A nanobody against a response regulator receiver protein

An arginine projects from a helix on our target, a response regulator receiver protein from Ectothiorhodospiraceae, offering a charged tip and a long hydrocarbon stem. What should a nanobody place around it? Every structure and every change in binding we discuss is computed, not measured.

Here is the target: MHIHLDTTDLMTRVRLESRWRSAGATVTSGDGAERPDLVVIDLAARDVDTVATWRERCPDAAILAFGPHVEGAMLKAARQAGADEVVVRGKVADRVSRRIEGSAAP

Here is the starting nanobody, numbered sequentially rather than by an antibody scheme: QVQLVESGGGSVQAGGSLRLSCAASGVTNSDDVLGWFRQAPGKQREFVAAILLENGLTYYADSVKGRFTITRDNAKNTMYLQMDSLKPEDTAVYYCNALVRDYYGKDYHYWGQGTQVTVSS

Modelled complex:
């Protein structure tokens, strides 16, 4: 499973990359991903327009956005921009790990 | 309570070395991350290096790879930045940072007060 992580918080990046790589994923960051299976977007560093950009660039990818205490307006805007899931920051590591495990199912 | 205290800053000539220390009380969970950032006058704060508490893996900015080494002493709960082959461009205030997950799973950044590193030609 190829995950592309879009965040400007490099401390968050190194924590999440380590967790998901240990679960068996290939993880890329920065500006040059080709055809990820999942794009994970940090809404604390990006805005909702970034979600729409990834949806247009990667129409076949799943998109998961996360942020601090995601309020209803932010949830709605991110889903309208094309996010398949929106989760709070504290849950993103485990939620993506569950997707990795689900992709390995027989 | 998380507290970060940097030490070891100072002035050196280009080509010299310095070792920064960060005493990181309250940073004990395997999910936590310790790191170094720096800010030169008139520039944005930039990432330098990080170390994961879980497995000791390290990450470096391209500008410092091969010259800087981040390590951690688990017994002393202290992180270090060994800075070799210093350049005038490394002149900055260096900040210790911790990304800490609380009991409820919320993430918080904690910062030290900073320590000045000056590299003269």

That arginine is the target's Arg15. The binder meets it with Asp31 and Val33 from its CDR1 loop and Leu99, Arg101 and Asp107 from CDR3, while CDR2 lies against the target's Val14 and Ser18. We compare each mutant with the reference, the best design so far.

Do Tyr59 to Phe and Lys106 to His make this a better binder? No, it is predicted to be about the same. Either ring at 59 rests on the target's Val14, and His106 finds the target's His69 without evident benefit. We keep the starting design.

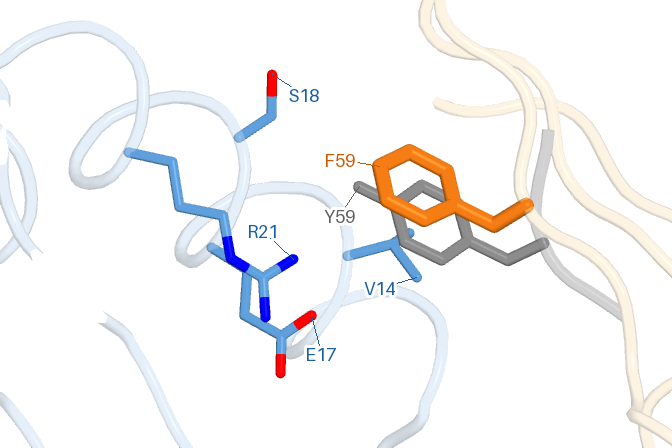
Tyr59 to Phe near the target's Val14 and Ser18, with the old side chain gray, the new one orange and target residues blue. Here and below, any dashes link polar atoms that lie close in one sampled model; the discussion ignores those that don't recur across predictions.

Is Gly105 to Asp with Lys106 to Asp positive, negative or null for affinity? Positive, by prediction, and this becomes the reference. Gly105 only grazes the target's Gly90, whereas Asp105 packs there and forms a hydrogen bond between backbones. Lys106 has no steady partner, whereas Asp106 lies against the target's Pro68 and His69 and hydrogen-bonds to the latter's backbone. Acids plausibly suit this neighborhood, which includes the target's Arg89 and Lys91, but we cannot divide the credit.

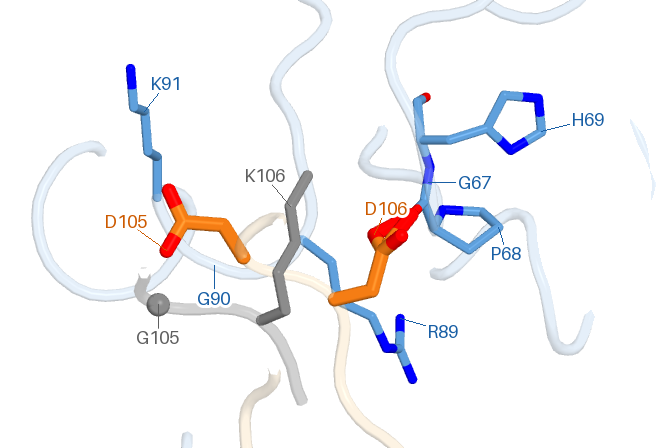
Gly105 to Asp and Lys106 to Asp near the target's Pro68, His69 and Gly90.

Does Asp105 to His impair binding? No, predicted binding is left essentially intact, and Asp stays. Histidine keeps the packing and backbone hydrogen bond with the target's Gly90, a bond that needs no particular side chain.

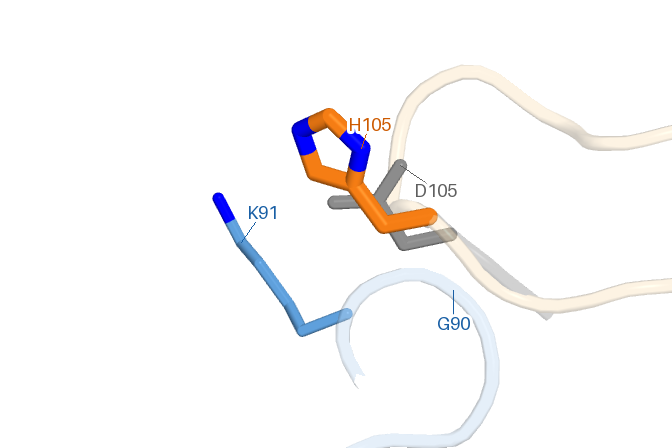
Asp105 to His beside the target's Gly90 and Lys91.

Can the Asp105 to Tyr mutant out-bind the reference? No, the prediction is a tie, so the reference stands. The same contacts with the target's Gly90 survive, suggesting that 105 is a tolerant position in this design.

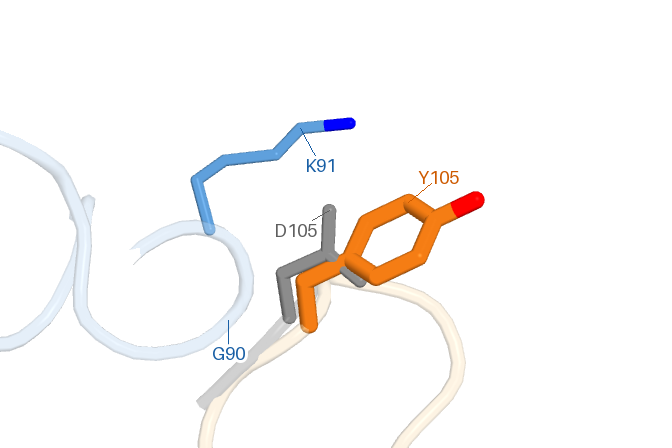
Asp105 to Tyr beside the target's Gly90 and Lys91.

Do Leu52 to Val and Asp106 to Arg raise, lower or preserve binding? They lower it, as computed. Position 52 trades the target's Val14 for Ser18, and Arg106 lets go of the target's Pro68 and His69. Either substitution could be responsible.

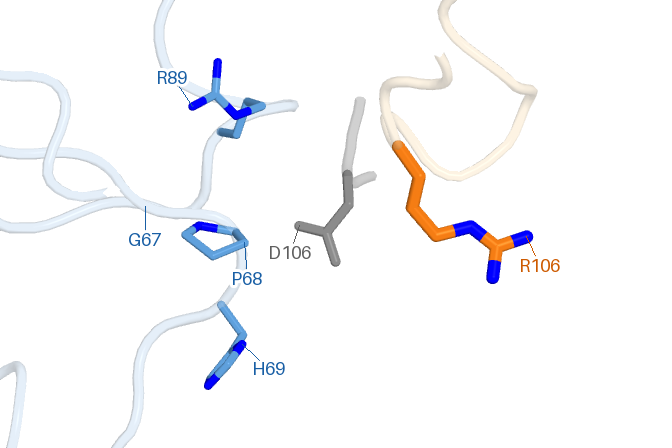
Asp106 to Arg near the target's Pro68, His69 and Arg89.

Do Asp32 to Trp and Asp107 to Gln make a better binder? No, a far worse one in the prediction. Asp32 only brushes the target's Arg15, but Asp107 forms salt bridges with both Arg15 and Arg89. Lost charge or added bulk may be to blame, but the mutant cannot be placed reliably, so we have no new contacts to read.

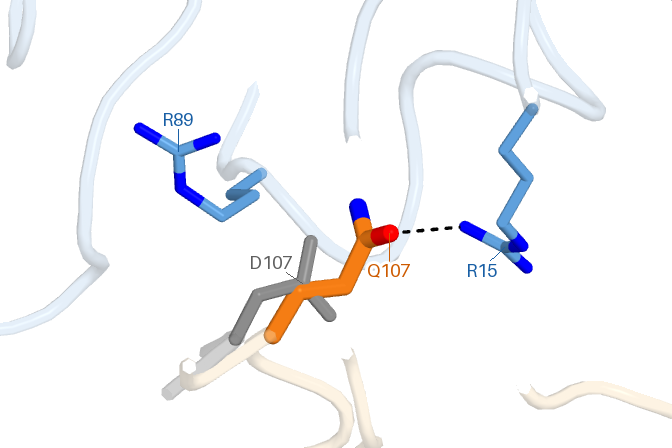
Asp107 to Gln near the target's Arg15 and Arg89.

How would you rate Leu52 to Ile with Asp107 to Asn for affinity? Negative, the prediction says. Ile52 scarcely reaches the target's Val14, where leucine packs. Asn107 still touches the target's Arg89 and hydrogen-bonds to Arg15, but a neutral amide cannot replace the two salt bridges. Shape and charge may both contribute.

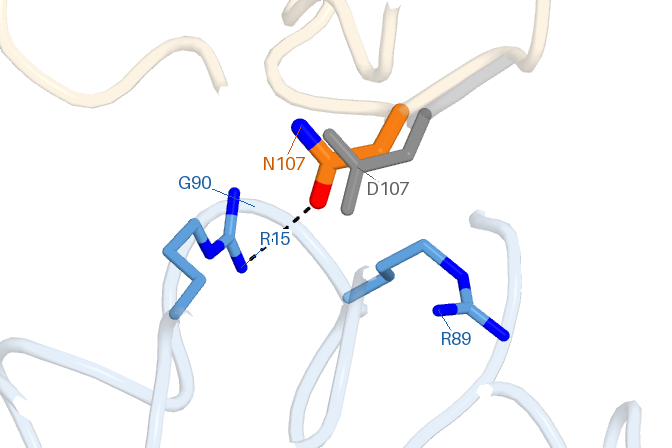
Asp107 to Asn near the target's Arg15, Arg89 and Gly90.

Do Leu52 to Gly and Glu54 to Asp impair binding? Yes, modelled binding is impaired. Gly52 gives up most of the contact with the target's Val14, and Asp54, one carbon shorter than glutamate, loses the salt bridge to the target's Arg19. Both side chains appear to lack reach.

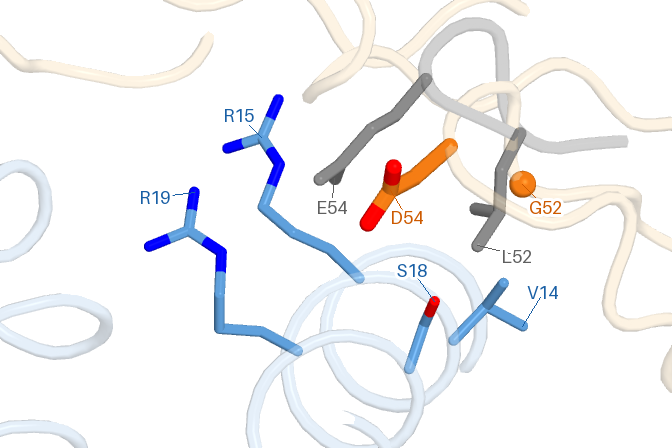
Leu52 to Gly and Glu54 to Asp near the target's Val14, Ser18 and Arg19.

Can the Arg101 to Phe mutant out-bind the reference? Yes, it is predicted to, and we carry Phe101 forward. Arg101 hydrogen-bonds to the backbone of the target's Gly90, but holds a positive charge close to the target's Arg15. Phenylalanine packs against both residues, and the binder's Asp31 gains a salt bridge to Arg15. Replacing repulsion with packing is probably worth more than the lost hydrogen bond.

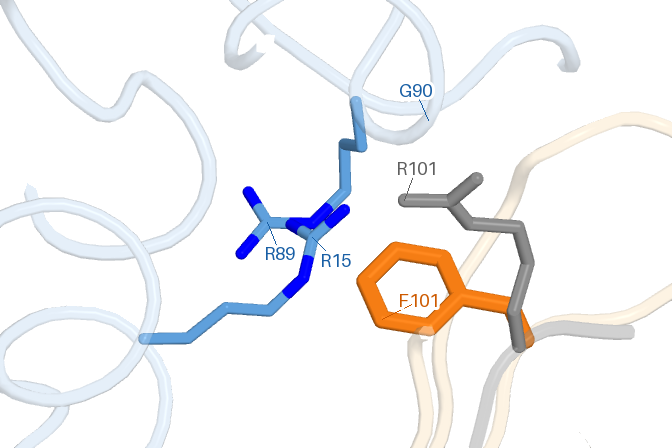
Arg101 to Phe near the target's Arg15, Arg89 and Gly90.

What do Asp105 to Gly and Asp106 to Lys, the starting residues, do to binding? They lower it sharply in the prediction. In the current reference, Asp105 also forms a salt bridge with the target's Lys91, whereas glycine keeps only the backbone bond to Gly90. Lys106 touches the target's His69 but loses the hydrogen bond. This supports the value of the acidic pair.

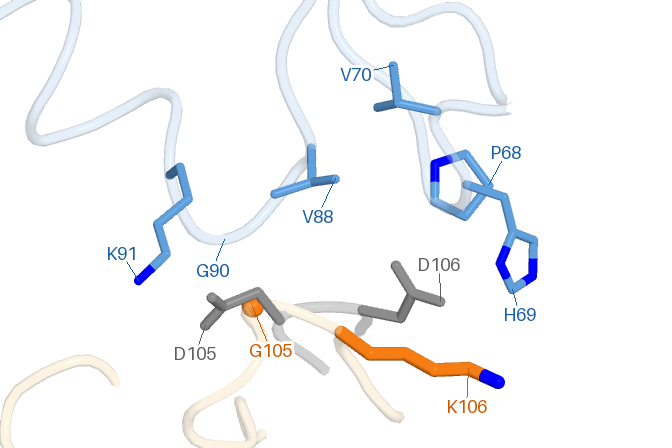
Asp105 to Gly and Asp106 to Lys near the target's His69, Gly90 and Lys91.

Does Phe101 to Asn make a better binder? No, a worse one, as modelled. Asparagine leaves the target's Arg15 and hardly meets Gly90. Since it too is uncharged, we can infer that phenylalanine offers more than relief from repulsion, and that its broad surface matters.

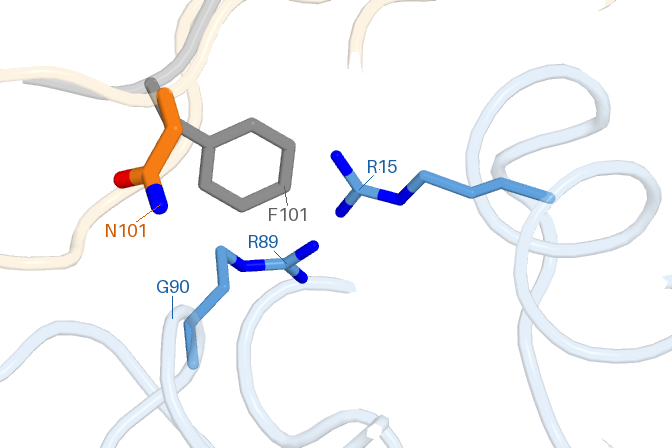
Phe101 to Asn near the target's Arg15 and Gly90.

Is Asp105 to Tyr with Asp106 to Lys positive, negative or null? Strongly negative for predicted affinity. Tyr105 still touches the target's Gly90, but without the backbone bond or the bridge to Lys91, and Lys106 makes no lasting contact. The earlier tolerance of Tyr105 casts suspicion on Lys106, although the reference has since changed.

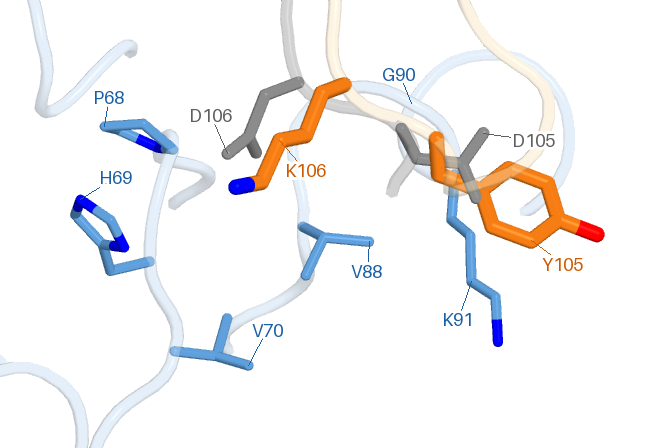
Asp105 to Tyr and Asp106 to Lys near the target's Pro68, His69, Gly90 and Lys91.

Do Val33 to Phe and Asp106 to Val impair binding? Yes, severely, by prediction. Val33 sits against the target's Met11 and Arg15, where a ring may not fit, and a valine side chain at 106 cannot hydrogen-bond to the target's His69. No trustworthy arrangement of the complex emerges, so both explanations remain guesses.

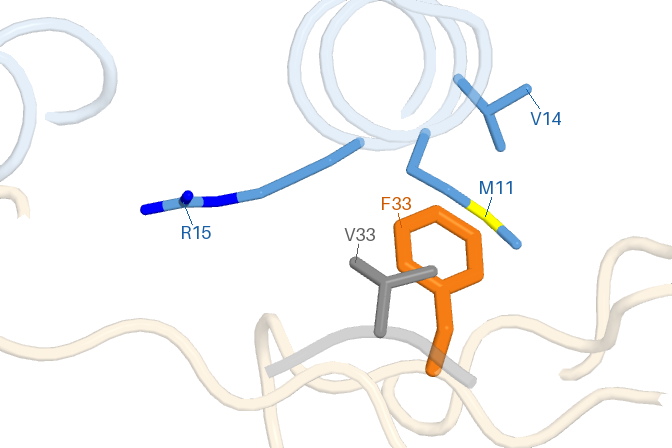
Val33 to Phe near the target's Met11, Val14 and Arg15.

Can a mutant with Asp31 to Lys and Asp107 to Lys out-bind the reference? No, it is predicted to fall far short. Asp31 pairs with the target's Arg15 and Arg19, and Asp107 with its Arg89. Lysines would presumably turn those attractions into repulsions, though the mutant's placement is too uncertain to show this.

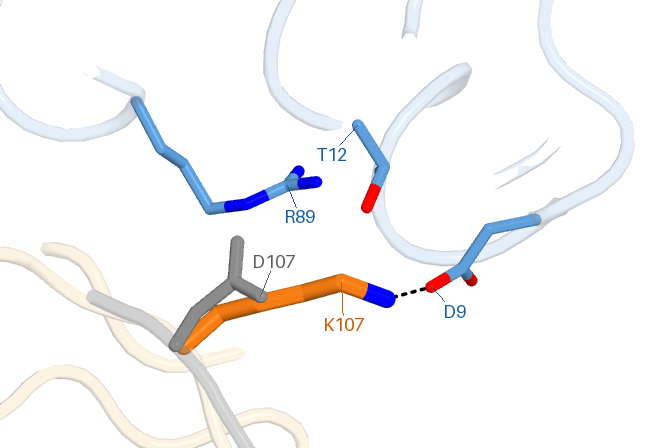
Asp107 to Lys near the target's Asp9, Thr12 and Arg89.

Do Glu54 to Trp and Leu57 to Gly raise, lower or preserve binding? They raise it in the prediction, and both enter the reference. Position 54 gives up its salt bridge to the target's Arg19, but tryptophan spreads across Ser18, Arg19 and Ser22 and hydrogen-bonds to Ser18. Leu57 only skims that serine, and Gly57 has no steady contact. The wider coverage of the helix is a likely explanation, but glycine could also help by letting the loop adjust.

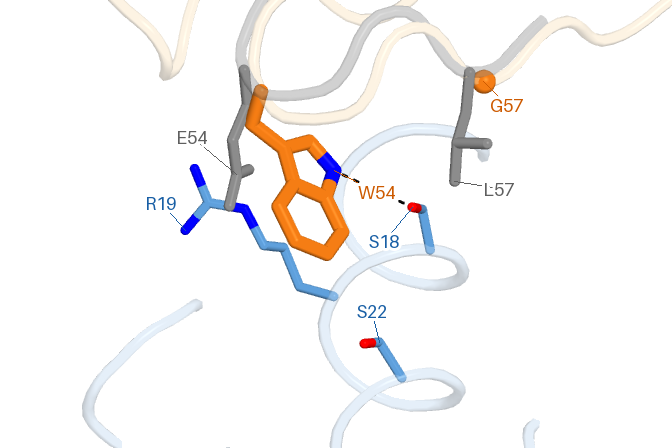
Glu54 to Trp and Leu57 to Gly near the target's Ser18, Arg19 and Ser22.

Do Leu52 to Val and Asp106 to Arg make this new reference a better binder? No, the prediction is again worse. Val52 keeps the target's Val14 but exchanges Arg15 for Ser18. Arg106 loses the target's His69 and merely grazes Pro68. Once more, we cannot separate the two effects.

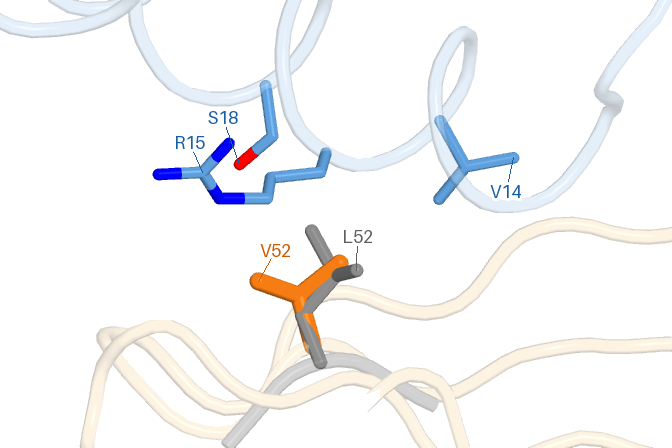
Leu52 to Val near the target's Val14, Arg15 and Ser18.

How would you rate Leu99 to Tyr for affinity? Strongly negative, as computed. Leucine rests on the target's Met11, while tyrosine also reaches Thr12 and Arg15 and hydrogen-bonds to Thr12. These added contacts do not explain the loss. Crowding is possible, since the binder's Leu52 comes away from the target's Arg15.

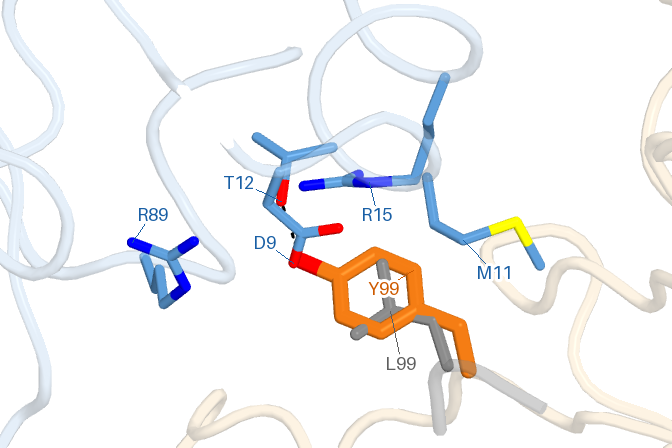
Leu99 to Tyr near the target's Met11, Thr12 and Arg15.

Do Phe101 to Val and Asp105 to Gln impair binding? Yes, predicted binding suffers greatly. Val101 keeps the target's Arg15 but loses Gly90, and Gln105 holds neither Gly90 nor Lys91. Together they seem to loosen CDR3 from this part of the target.

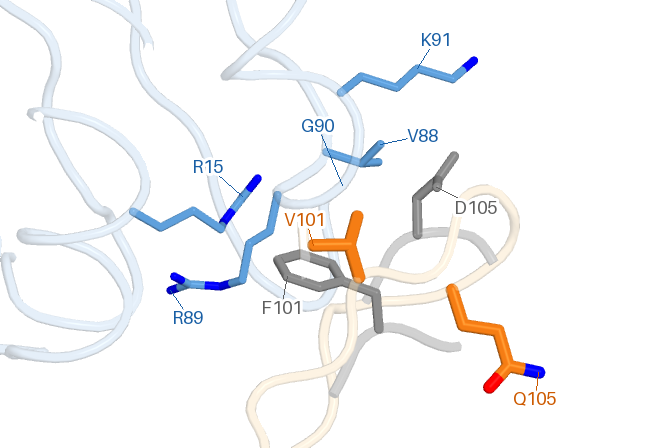
Phe101 to Val and Asp105 to Gln near the target's Arg15, Gly90 and Lys91.

Can the Tyr59 to His mutant out-bind the reference? No, it roughly ties in the prediction, and Tyr stays. Histidine covers the target's Val14, as tyrosine and phenylalanine do. The binder's Asn55 loses its hydrogen bond to the target's Ser18 at no apparent cost.

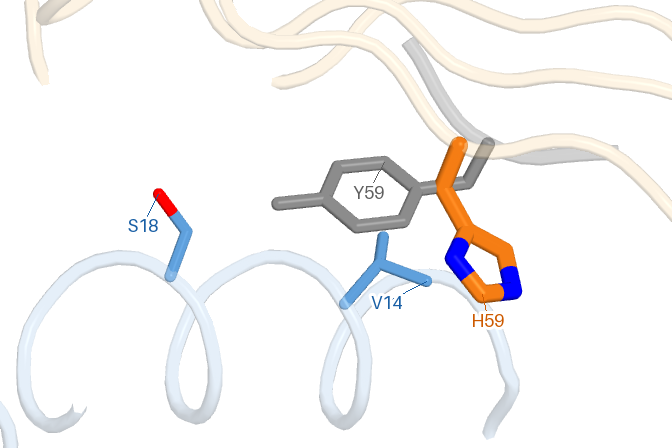
Tyr59 to His near the target's Val14 and Ser18.

The best design overall therefore carries Glu54 to Trp, Leu57 to Gly, Arg101 to Phe, Gly105 to Asp and Lys106 to Asp. It is predicted to bind far better than the start, and its interface is modelled with confidence.

Here is its sequence: QVQLVESGGGSVQAGGSLRLSCAASGVTNSDDVLGWFRQAPGKQREFVAAILLWNGGTYYADSVKGRFTITRDNAKNTMYLQMDSLKPEDTAVYYCNALVFDYYDDDYHYWGQGTQVTVSS

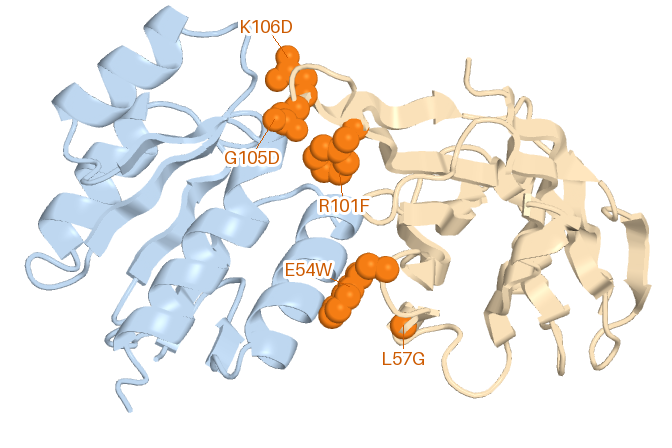
The final complex, with the target pale blue, the binder pale orange and the side chains that differ from the start as orange spheres.

So what does this target want from a binder? The predictions favor acids facing its basic residues: Asp31 for the target's Arg15 and Arg19, Asp107 for its Arg89, and Asp105 for its Lys91, although 105 can accept other side chains when the backbone bond to Gly90 and the neighboring Asp106 remain. They favor that Asp106 against the target's Pro68 and His69. They also favor broad aromatic faces beside the target's arginines, with Phe101 on Arg15 and Trp54, accompanied by Gly57, on Arg19.

Over the target's Met11 and Val14, the predictions favor keeping the binder's modest hydrophobic residues, Val33, Leu52 and Leu99, while several rings serve at 59. They argue against positive charge at 31, 101, 106 or 107, neutral amides at 107, a shorter or differently branched residue at 52, and bulky rings at 33 or 99. Of those warnings, only the ones at 99 and 101 rest on single substitutions.